Stepwise editing of an antibody Fv against beta-L-arabinobiosidase

The target was beta-L-arabinobiosidase (hypBA2) from Bifidobacterium longum subsp. longum, possibly a single domain of it, with the sequence: TNVDSASKSTTNVAKDADVTGTTYAEKDTNYPAKNAVDGKTVMESFWGTKGSENKTDTLNIKFKDGKQKIDDIRLYFYQSSSSQTISGYAEPANYKLEYQKDDGTWAPIADQVRTPNYAGANYNRIQFTPVETTTIRVTFTPQAGMAVGVKEIEAYNT

The starting Fv, numbered sequentially along each chain, was: VH: QVQLVQSGAEVKKPGASVKVSCKAFGYTFTGHYLHWVRQAPGQGLEWVGWINPNSGDTNYAQKFQGRVTMTRDTSISTAYMELSRLRSDDTAVYYCARVRWGYDAFDIWGQGTMVTVSS VL: DIQMTQSPSSVSASVGDRVTIACRASQSISSYLNWYQQRPGKAPQLLIYAASSLQSGVPSRFSGSGSGTDFTLTINSLQPEDFATYYCQQSYYEPWTFGGGTKLEIK

The predicted pose of the binder on its target:
């Protein structure tokens, strides 16, 4: 339904979200999951999967203000370079976006328009038919031999 | 109209190689991954791997590692799958298929290319 | 690798019947379960994506349900053109894998 015209906002509802459902955080790391929702896109404020033995890892974002209407997600990846002291990170080979339905089950976010279509090295914008949910999750498949670093995930109702 | 058009049937001897082409029409070729799926006569569907047409990056099922090479030519919107050291159990119809983001489903399939490997 | 188990492997039914095909994943695949129809001599065609969403142009007599590990394709009021083999397929983990297929024969 088109009830969203009254609720358009520039507010990032993922900021300071509860990330405790996230599948991996490197033990004793400076790169915990909360870095993906702290509002910073700088190099050293990212959630990192280095050392994970999982084939994929999932970042879980439970909105602090409960159920939100969203249609726009922005993902910012960390990418290592030869001038960086932090090595072994590149954008994922693939990422899957899901939202939690009212019955607690998960569904893919459908009708996505990704810019770029493939995972970009830094900024990725994903626009979609609005969903109402308390929680989103993103599952990342890393490139061979690399780990995934997420500097930030943002969610908007545009 | 959006479609994928594949090259014609091939007959090969064991030990040879085959290269199947898949030409895209009606959409931005570099904006969607292409996957290859095969089907032996009377059998089910088996995933071979994918190519990212923008970057040229690939990922292959372990069964095909070392024997399959996927490439593309973006100037003619065409992807290729080459399978080497053919065996009789490689006899199959080979399909290319487009993945639509968000669905992670094969929404457009080529018509298939029959590859027959016989002595 | 995720094993996809389809049942039954074949079914005979009459025009107008309701047919149900089951698909079970060896571990949770969320709702990343797709259904394809393959008519004899033709490429597969997408019917259902994301477990329950109907692909554009597919008749409403087709429906899908399930999440996690257990999924169902239902065909209501079977038509003669529905004679085909049906495959489920998971896209949650690579390698993407297919069920063994269900051959639907119209009597």
């Amino acid at each position: 339904t088109n009830v969203d015209s009254a609720s358009k906002s520039t507010t990032n509802v993922a900021k300071d979200a509860d990330v405790t459902g996230t599948t991996y955080a490197e033990k004793d790391t400076n790169y915990p999951a909360k870095n993906a929702v702290d509002g910073k896109t700088v190099m050293e404020s990212f959630w990192g999967t280095k050392g994970s033995e999982n084939k994929t890892d999932t970042l879980n974002i439970k909105f602090k203000d409960g159920k939100q209407k969203i249609d726009d997600i922005r993902l910012y990846f960390y990418q290592s370079s030869s001038s960086q002291t932090i090595s072994g990170y590149a954008e994922p080979a693939n990422y899957k976006l899901e939202y939690q339905k009212d019955d607690g089950t998960w569904a893919p976010i459908a009708d996505q328009v990704r810019t770029p279509n493939y995972a970009g090295a830094n900024y990725n914008r994903i626009q979609f038919t609005p969903v109402e949910t308390t929680t989103i999750r993103v599952t990342f498949t890393p490139q061979a031999g690399m780990a995934v670093g997420v500097k930030e995930i943002e969610a908007y109702n545009t | 109209q959006v479609q994928l058009v594949q090259s014609g049937a091939e007959v090969k001897k064991p030990g040879a190689s085959v290269k199947v082409s898949c030409k895209a029409f009606g959409y931005t070729f570099t904006g969607h991954y292409l996957h290859w799926v095969r089907q032996a006569p009377g059998q089910g569907l088996e995933w071979v791997g994918w190519i990212n047409p923008n970057s040229g990056d690939t990922n292959y099922a372990q069964k095909f590692q070392g024997r399959v090479t996927m490439t593309r030519d973006t100037s003619i919107s065409t992807a290729y799958m080459e399978l080497s050291r053919l065996r009789s159990d490689d006899t199959a119809v080979y399909y290319c298929a487009r993945v639509r983001w968000g669905y992670d489903a094969f929404d457009i399939w080529g018509q298939g290319t029959m590859v027959t490997v016989s002595s | 690798d995720i094993q996809m188990t389809q049942s039954p492997s074949s079914v005979s039914a009459s025009v107008g019947d309701r047919v149900t095909i089951a698909c079970r994943a060896s571990q949770s695949i969320s709702s990343y379960l797709n259904w394809y129809q393959q008519r004899p001599g033709k490429a597969p065609q997408l019917l259902i994506y994301a477990a329950s969403s109907l692909q554009s142009g597919v008749p409403s007599r087709f429906s899908g349900s399930g999440s996690g590990t257990d999924f169902t394709l239902t065909i209501n009021s079977l038509q003669p053109e529905d004679f085909a083999t049906y495959y489920c397929q998971q896209s949650y983990y690579e390698p993407w894998t297919f069920g063994g297929g269900t051959k639907l024969e119209i009597k």

All structures and effects on binding described here were predicted by computation, and none was measured.

The first step changed VH aspartate 57 to glycine in CDR-H2, and was predicted to be strongly deleterious. VH Asp57 had made no consistent contact with the target, yet with glycine there the Fv could no longer be placed reliably. The contacts did not explain this, although glycine may have made the loop too flexible. The starting Fv remained the parent sequence.

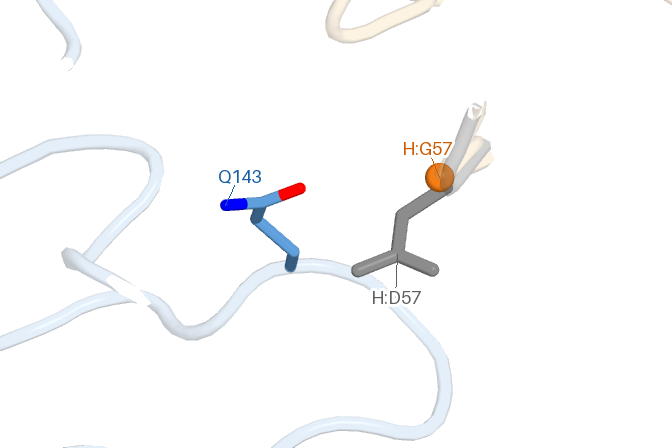
VH aspartate 57 to glycine near target Gln143, with the old binder overlaid on the new pose, the old side chain in gray, the new in orange and the target in blue. These views use one predicted model apiece and draw its polar contacts as dashes; only those that persist from model to model count as bonds in the text.

The next step combined VH aspartate 57 to glutamate with VL glutamate 94 to threonine in CDR-L3, and the modelled interface deteriorated sharply. VL Glu94 had only grazed target Lys55, and the variant had no dependable binding orientation. Keeping a negative charge at VH 57 was therefore not enough in this pairing, although either edit could have caused the loss. Both were discarded.

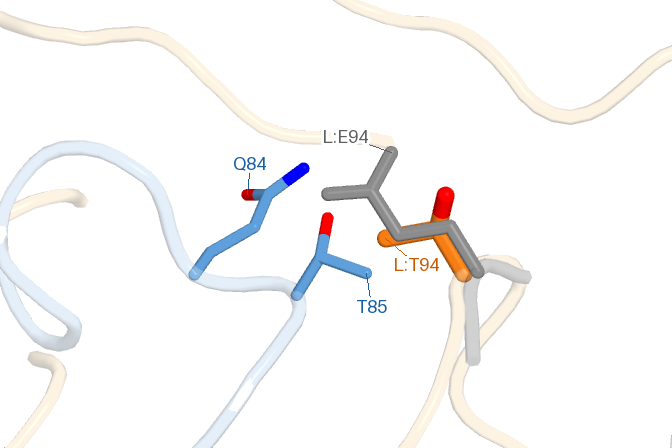
VL glutamate 94 to threonine near target Gln84 and Thr85, with the old binder overlaid on the new pose.

Changing VL serine 30 to asparagine in CDR-L1, together with VL glutamate 94 to threonine, came out far behind in the prediction. VL Ser30 had been hydrogen-bonded to target Glu98, whereas the new complex was too uncertain for contacts to be assigned. The larger amide may have fitted poorly where a small hydroxyl had served, but its effect could not be separated from that of the threonine. Neither edit was kept.

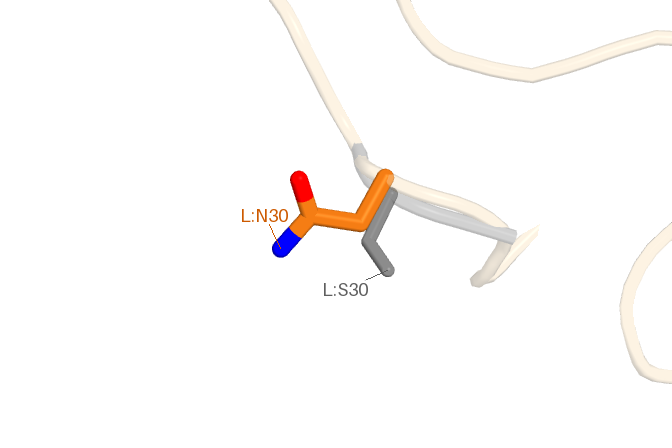
VL serine 30 to asparagine, with the old binder overlaid on the new pose and no target residue close enough to be drawn.

Two CDR-L3 edits, VL glutamate 94 to tyrosine and VL tryptophan 96 to tyrosine, were together predicted to be probably deleterious. The original residues had lightly touched target Lys55 and Lys96, respectively. VL Tyr94 hydrogen-bonded to target Asn94 and lay against both it and Thr141, while VL Tyr96 hydrogen-bonded to target Asn94 and Lys96. However, the Fv shifted on the target. VH Trp101 left target Arg114, VL Ala50 left target Pro108, and VL Ser31 lost its hydrogen bond to the backbone of target Trp106. These losses may have outweighed the local gains, and the parent sequence was retained.

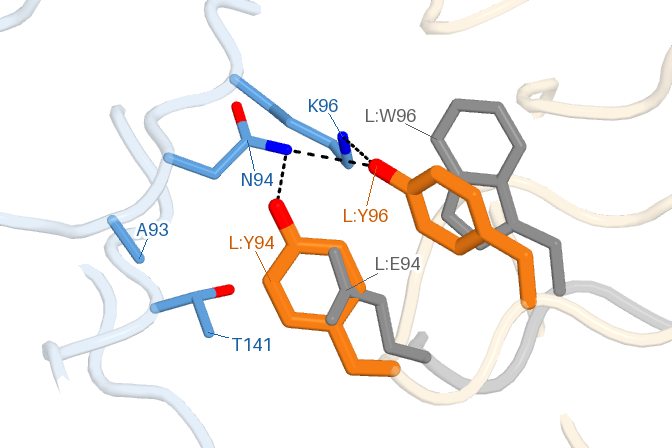
VL glutamate 94 to tyrosine and VL tryptophan 96 to tyrosine, with target Ala93, Asn94, Lys96 and Thr141.

In the same loop, VL tyrosine 93 to tryptophan was paired with VL glutamate 94 to threonine, a combination expected to hurt binding severely. Marginal contacts with target Thr56 and Lys55 gave way to a complex with no well-defined arrangement, and the edits were dropped. Every variant carrying VL Thr94 had behaved this way, suggesting that a beta-branched residue suited the position poorly, though it was never tested alone.

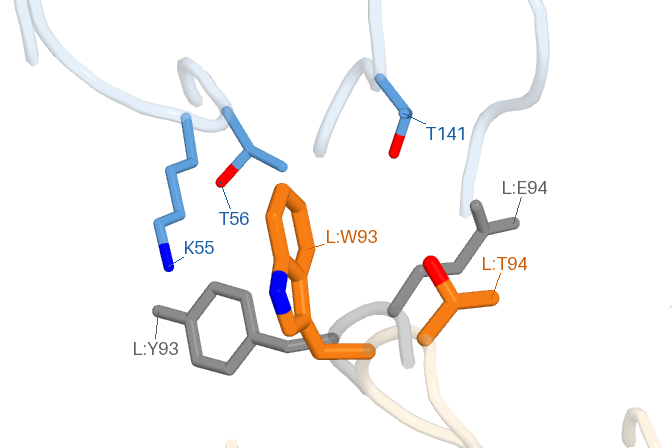
VL tyrosine 93 to tryptophan and VL glutamate 94 to threonine, with target Lys55, Thr56 and Thr141.

The following step changed VL glutamine 27 to glutamate in CDR-L1, VL serine 53 to arginine in CDR-L2 and VL tyrosine 92 to tryptophan in CDR-L3. The modelled interface improved greatly. Where VL Gln27 had made no lasting contact, the glutamate formed a salt bridge with target Lys55. VL Tyr92 had rested on target Lys96 alone, whereas the broader indole also covered target Glu98 and Thr139. VL Arg53, like the serine before it, had no stable partner. Elsewhere, VH Arg100 gained a salt bridge with target Asp111 and VL Tyr93 settled against target Lys55, while VH Tyr33 lost its hydrogen bond to the backbone of target Ala93. Charge pairing and wider aromatic coverage plausibly both contributed, and all three edits entered the parent sequence.

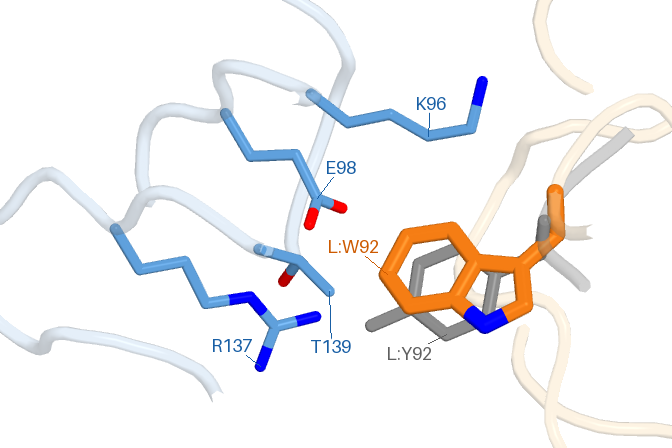
VL tyrosine 92 to tryptophan, with target Lys96, Glu98, Arg137 and Thr139.

On this background, VL glutamate 94 to tyrosine and VL tryptophan 96 to tyrosine were tried again and were predicted to be neutral. Neither original residue had engaged the target consistently in the parent. Both tyrosines hydrogen-bonded to target Asn94, and VL Tyr94 also lay against target Thr141. VH Gly31, Asn54 and Tyr103 gained hydrogen bonds to target Asn117, Tyr118 and the Ile109 backbone, respectively. In exchange, VL Ser31 lost its bond to target Trp106 and VL Trp92 withdrew from target Glu98. Gains and losses appeared to cancel, and the pair was not adopted at this step.

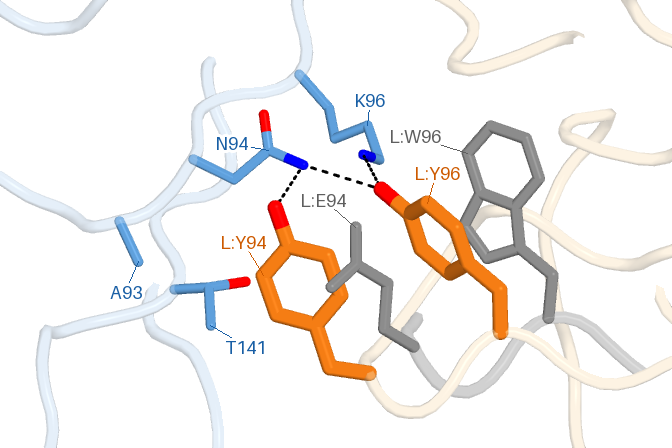
VL glutamate 94 to tyrosine and VL tryptophan 96 to tyrosine, beside target Ala93, Asn94, Lys96 and Thr141.

VH arginine 100 to proline in CDR-H3, made with VL glutamate 94 to tyrosine, was predicted to be tolerated without benefit. The proline gave up the salt bridge to target Asp111 and found no partner of its own. VL Tyr94 only brushed target Asn94, while VH Trp101 gained contact with target Gln112. The salt bridge thus seemed either dispensable or offset by the other changes. The parent sequence stayed as it was.

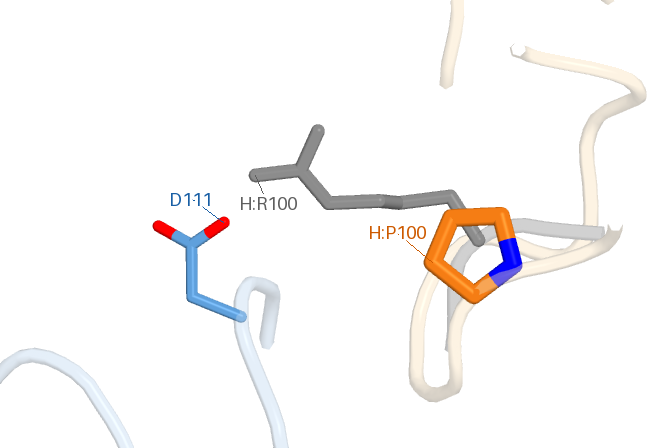
VH arginine 100 to proline, with target Asp111.

The next variant carried VH tyrosine 33 to phenylalanine in CDR-H1, VH glycine 102 to serine and VH tyrosine 103 to valine in CDR-H3, and VL serine 31 to methionine in CDR-L1. The set was predicted to be highly damaging. The original VH residues had made only glancing contacts, as VH Phe33 still did. VH Ser102 hydrogen-bonded to the backbone of target Asp111 and pressed against it and Gln112, and VH Val103 met target Ala110. At VL 31, a hydrogen bond to the target Trp106 backbone was traded for nonpolar contact with target Ala107 and Pro108, and VL Trp92 again left target Glu98. The contacts did not account for so large a decline, and none of the edits was kept.

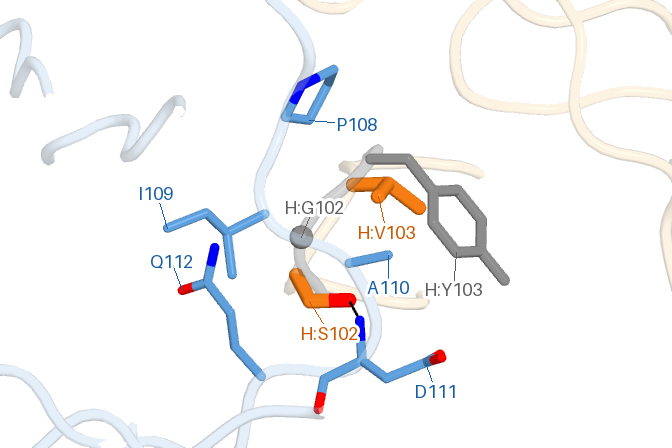
VH glycine 102 to serine and VH tyrosine 103 to valine, with target Pro108, Ile109, Ala110, Asp111 and Gln112.

A further step combined VH aspartate 57 to asparagine, VH arginine 100 to tyrosine, VL tyrosine 93 to threonine, VL glutamate 94 to tyrosine and VL tryptophan 96 to tyrosine. It came out ahead in the prediction. VH Asn57, whose amide can donate as well as accept hydrogen bonds, bonded to target Gln143, which the aspartate had not done. VL Tyr94 hydrogen-bonded to target Asn94, rested on target Thr141 and used its own backbone to bond to target Lys55. VH Tyr100, VL Thr93 and VL Tyr96 made only slight contacts. Elsewhere, the VH Gly31 backbone bonded to target Asn117, and VH Tyr33 and Trp50 engaged target Ala93.

The costs included the salt bridges from VH Arg100 to target Asp111 and from VH Asp104 to target Lys96, along with the contacts of VL Ser31 and Ala50 with target Trp106 and Pro108. A closer fit around target Ala93, Asn94 and Gln143 may have more than compensated, although no single edit could be credited. All five were carried forward.

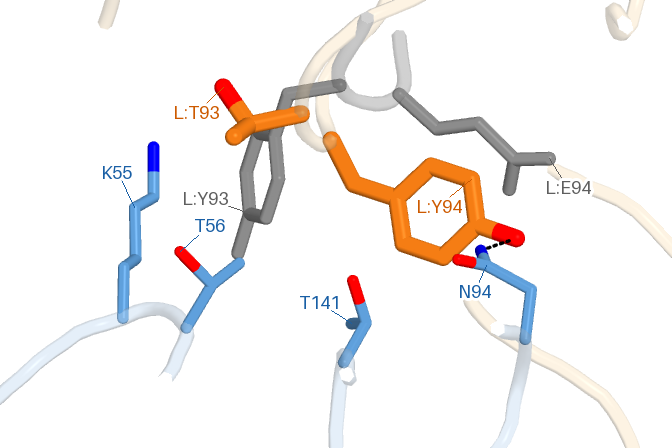
VL tyrosine 93 to threonine and VL glutamate 94 to tyrosine, with target Lys55, Thr56, Asn94 and Thr141.

The single edit of VH tyrosine 100 to tryptophan left the prediction essentially unchanged. The tyrosine had skimmed target Gln112, the tryptophan made no persistent contact, and VL Tyr32 lost its hydrogen bond to the backbone of target Leu97. A larger ring apparently had little to gain here, and the tyrosine was retained.

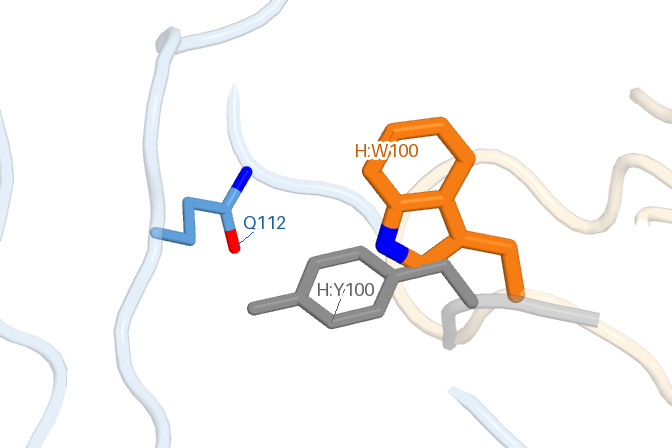
VH tyrosine 100 to tryptophan, with target Gln112.

Reverting VL tryptophan 92 to tyrosine while changing VL tyrosine 94 to histidine caused the modelled interface to deteriorate drastically. In the parent, VL Trp92 had covered target Lys96, Glu98 and Thr139, and VL Tyr94 had engaged target Lys55, Asn94 and Thr141. The variant could not be positioned with any certainty. Shrinking both rings probably removed too much of the hold of CDR-L3 on the target strands, and the edits were rejected.

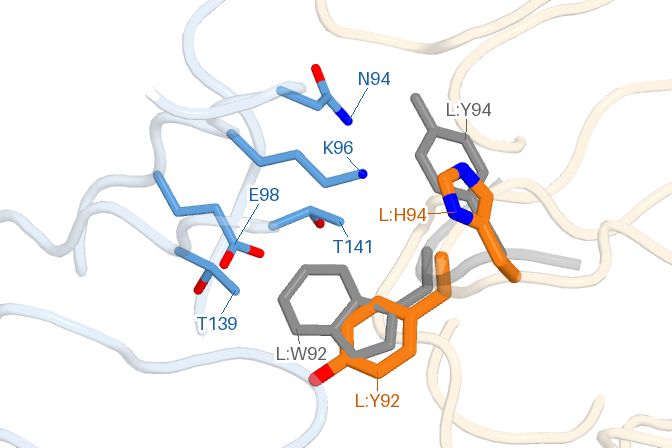
VL tyrosine 94 to histidine and VL tryptophan 92 to tyrosine, with target Asn94, Lys96, Glu98, Thr139 and Thr141.

In CDR-H3, VH tryptophan 101 to histidine together with VH glycine 102 to alanine was predicted to be beneficial. The tryptophan had lain against target Arg114 and Asn117, whereas the smaller histidine lay against target Asn117 and Tyr118. The alanine, with its added methyl group, turned a faint contact with target Gln112 into close packing. VH His32 gained a hydrogen bond to target Asn117, although VH Tyr33 lost its bond to target Ala93 and VH Asn54 its contact with target Tyr118. The compact pair may have fitted the target loops more closely, and both edits joined the parent sequence.

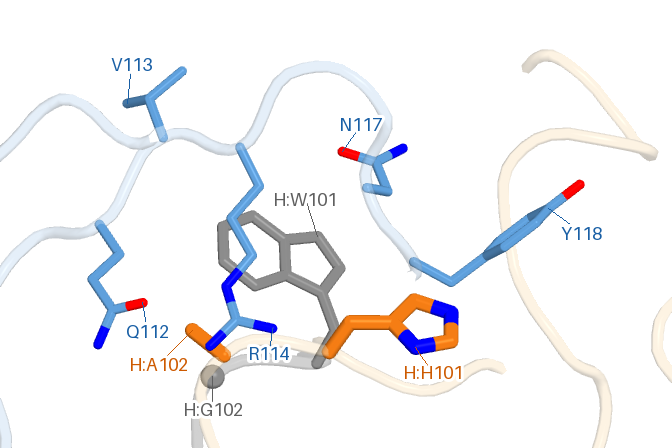
VH tryptophan 101 to histidine and VH glycine 102 to alanine, with target Gln112, Val113, Arg114, Asn117 and Tyr118.

VH histidine 32 to tyrosine in CDR-H1 was then combined with VH tyrosine 100 to tryptophan and VH histidine 101 to tyrosine, and the set was expected to hurt. At VH 32, the hydrogen bond to target Asn117 gave way to weak contact with target Asn117 and Tyr118. VH Trp100 again found no partner. VH Tyr101 kept the histidine's contacts and added target Arg114, but VH Asn52 no longer rested on target Tyr118. Since VH Trp100 had been neutral on the previous parent, the histidine replacements were the likelier cause, perhaps by crowding this target loop. The parent sequence was kept.

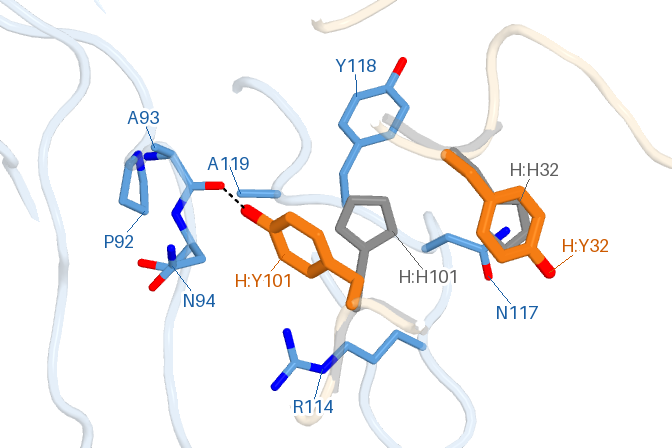
VH histidine 101 to tyrosine and VH histidine 32 to tyrosine, with target residues including Arg114, Asn117 and Tyr118.

Changing VH asparagine 57 to threonine and VL tyrosine 94 to histidine came out behind in the prediction. The shorter threonine only grazed target Gln143, without the hydrogen bond. VL His94 preserved the backbone bond to target Lys55 but lost the bond to target Asn94 and the contacts with target Ala93 and Thr141. VH Trp50 also left target Ala93. New contacts from VH Tyr100, VL Arg53 and VL Thr93 to target Gln112, Ala110 and Lys55, respectively, did not make up the difference. Both replacements may have lacked the necessary reach, and neither was adopted.

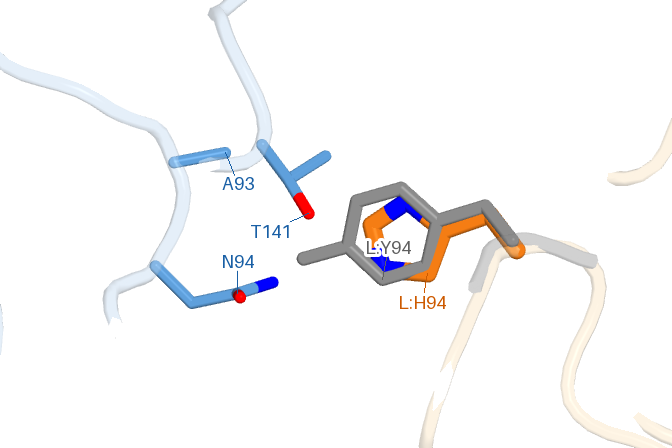
VL tyrosine 94 to histidine, with target Ala93, Asn94 and Thr141.

The best design overall differed from the start in carrying VH Asn57, Tyr100, His101 and Ala102, and VL Glu27, Arg53, Trp92, Thr93, Tyr94 and Tyr96. It came out far ahead of the starting Fv in the prediction, with a confidently modelled interface.

Its sequence was: VH: QVQLVQSGAEVKKPGASVKVSCKAFGYTFTGHYLHWVRQAPGQGLEWVGWINPNSGNTNYAQKFQGRVTMTRDTSISTAYMELSRLRSDDTAVYYCARVYHAYDAFDIWGQGTMVTVSS VL: DIQMTQSPSSVSASVGDRVTIACRASESISSYLNWYQQRPGKAPQLLIYAASRLQSGVPSRFSGSGSGTDFTLTINSLQPEDFATYYCQQSWTYPYTFGGGTKLEIK

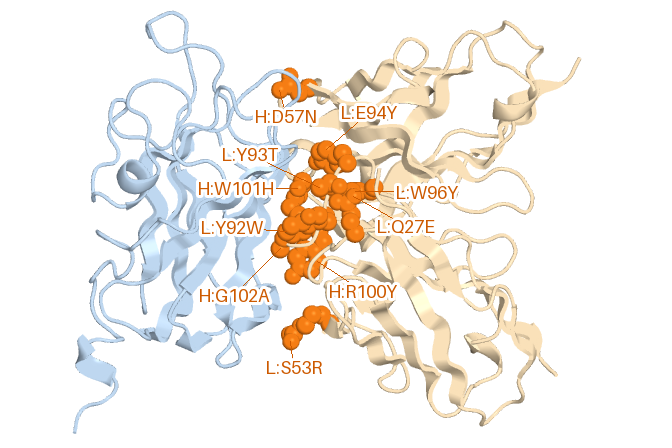
The whole final complex, with the target in pale blue, the binder in pale orange and side chains that differ from the start as orange spheres.

Taken together, the predictions favored large aromatic VL side chains across the target strands. These were VL Trp92 over target Lys96 and Thr139, VL Tyr32 over target Lys96, Glu98 and Pro108, and VL Tyr94 reaching target Ala93, Asn94 and Thr141, although the last was part of a gain only alongside other edits. Polar support in the best model came from the small VL Ser30 at target Glu98, backbone bonds from VL Ser91 and Trp92 to target Lys96, and a salt bridge from VL Arg53 to target Asp111. In VH, the predictions favored compact polar residues (His32, Asn52 and His101) around target Asn117 and Tyr118, an amide at position 57 for target Gln143, and alanine at position 102 against target Gln112. The aromatic VH Tyr33, Trp50 and Tyr103 flanked them, whereas VH 100 accepted varied side chains.

The predictions disfavored glycine at VH 57 and, on evidence from combined edits only, threonine or histidine at VL 94, smaller rings at VL 92 and 94 together, and tyrosines in place of the VH 32 and 101 histidines. They also argued against pursuing new contacts or salt bridges for their own sake, since local gains often came with losses elsewhere in the modelled interface.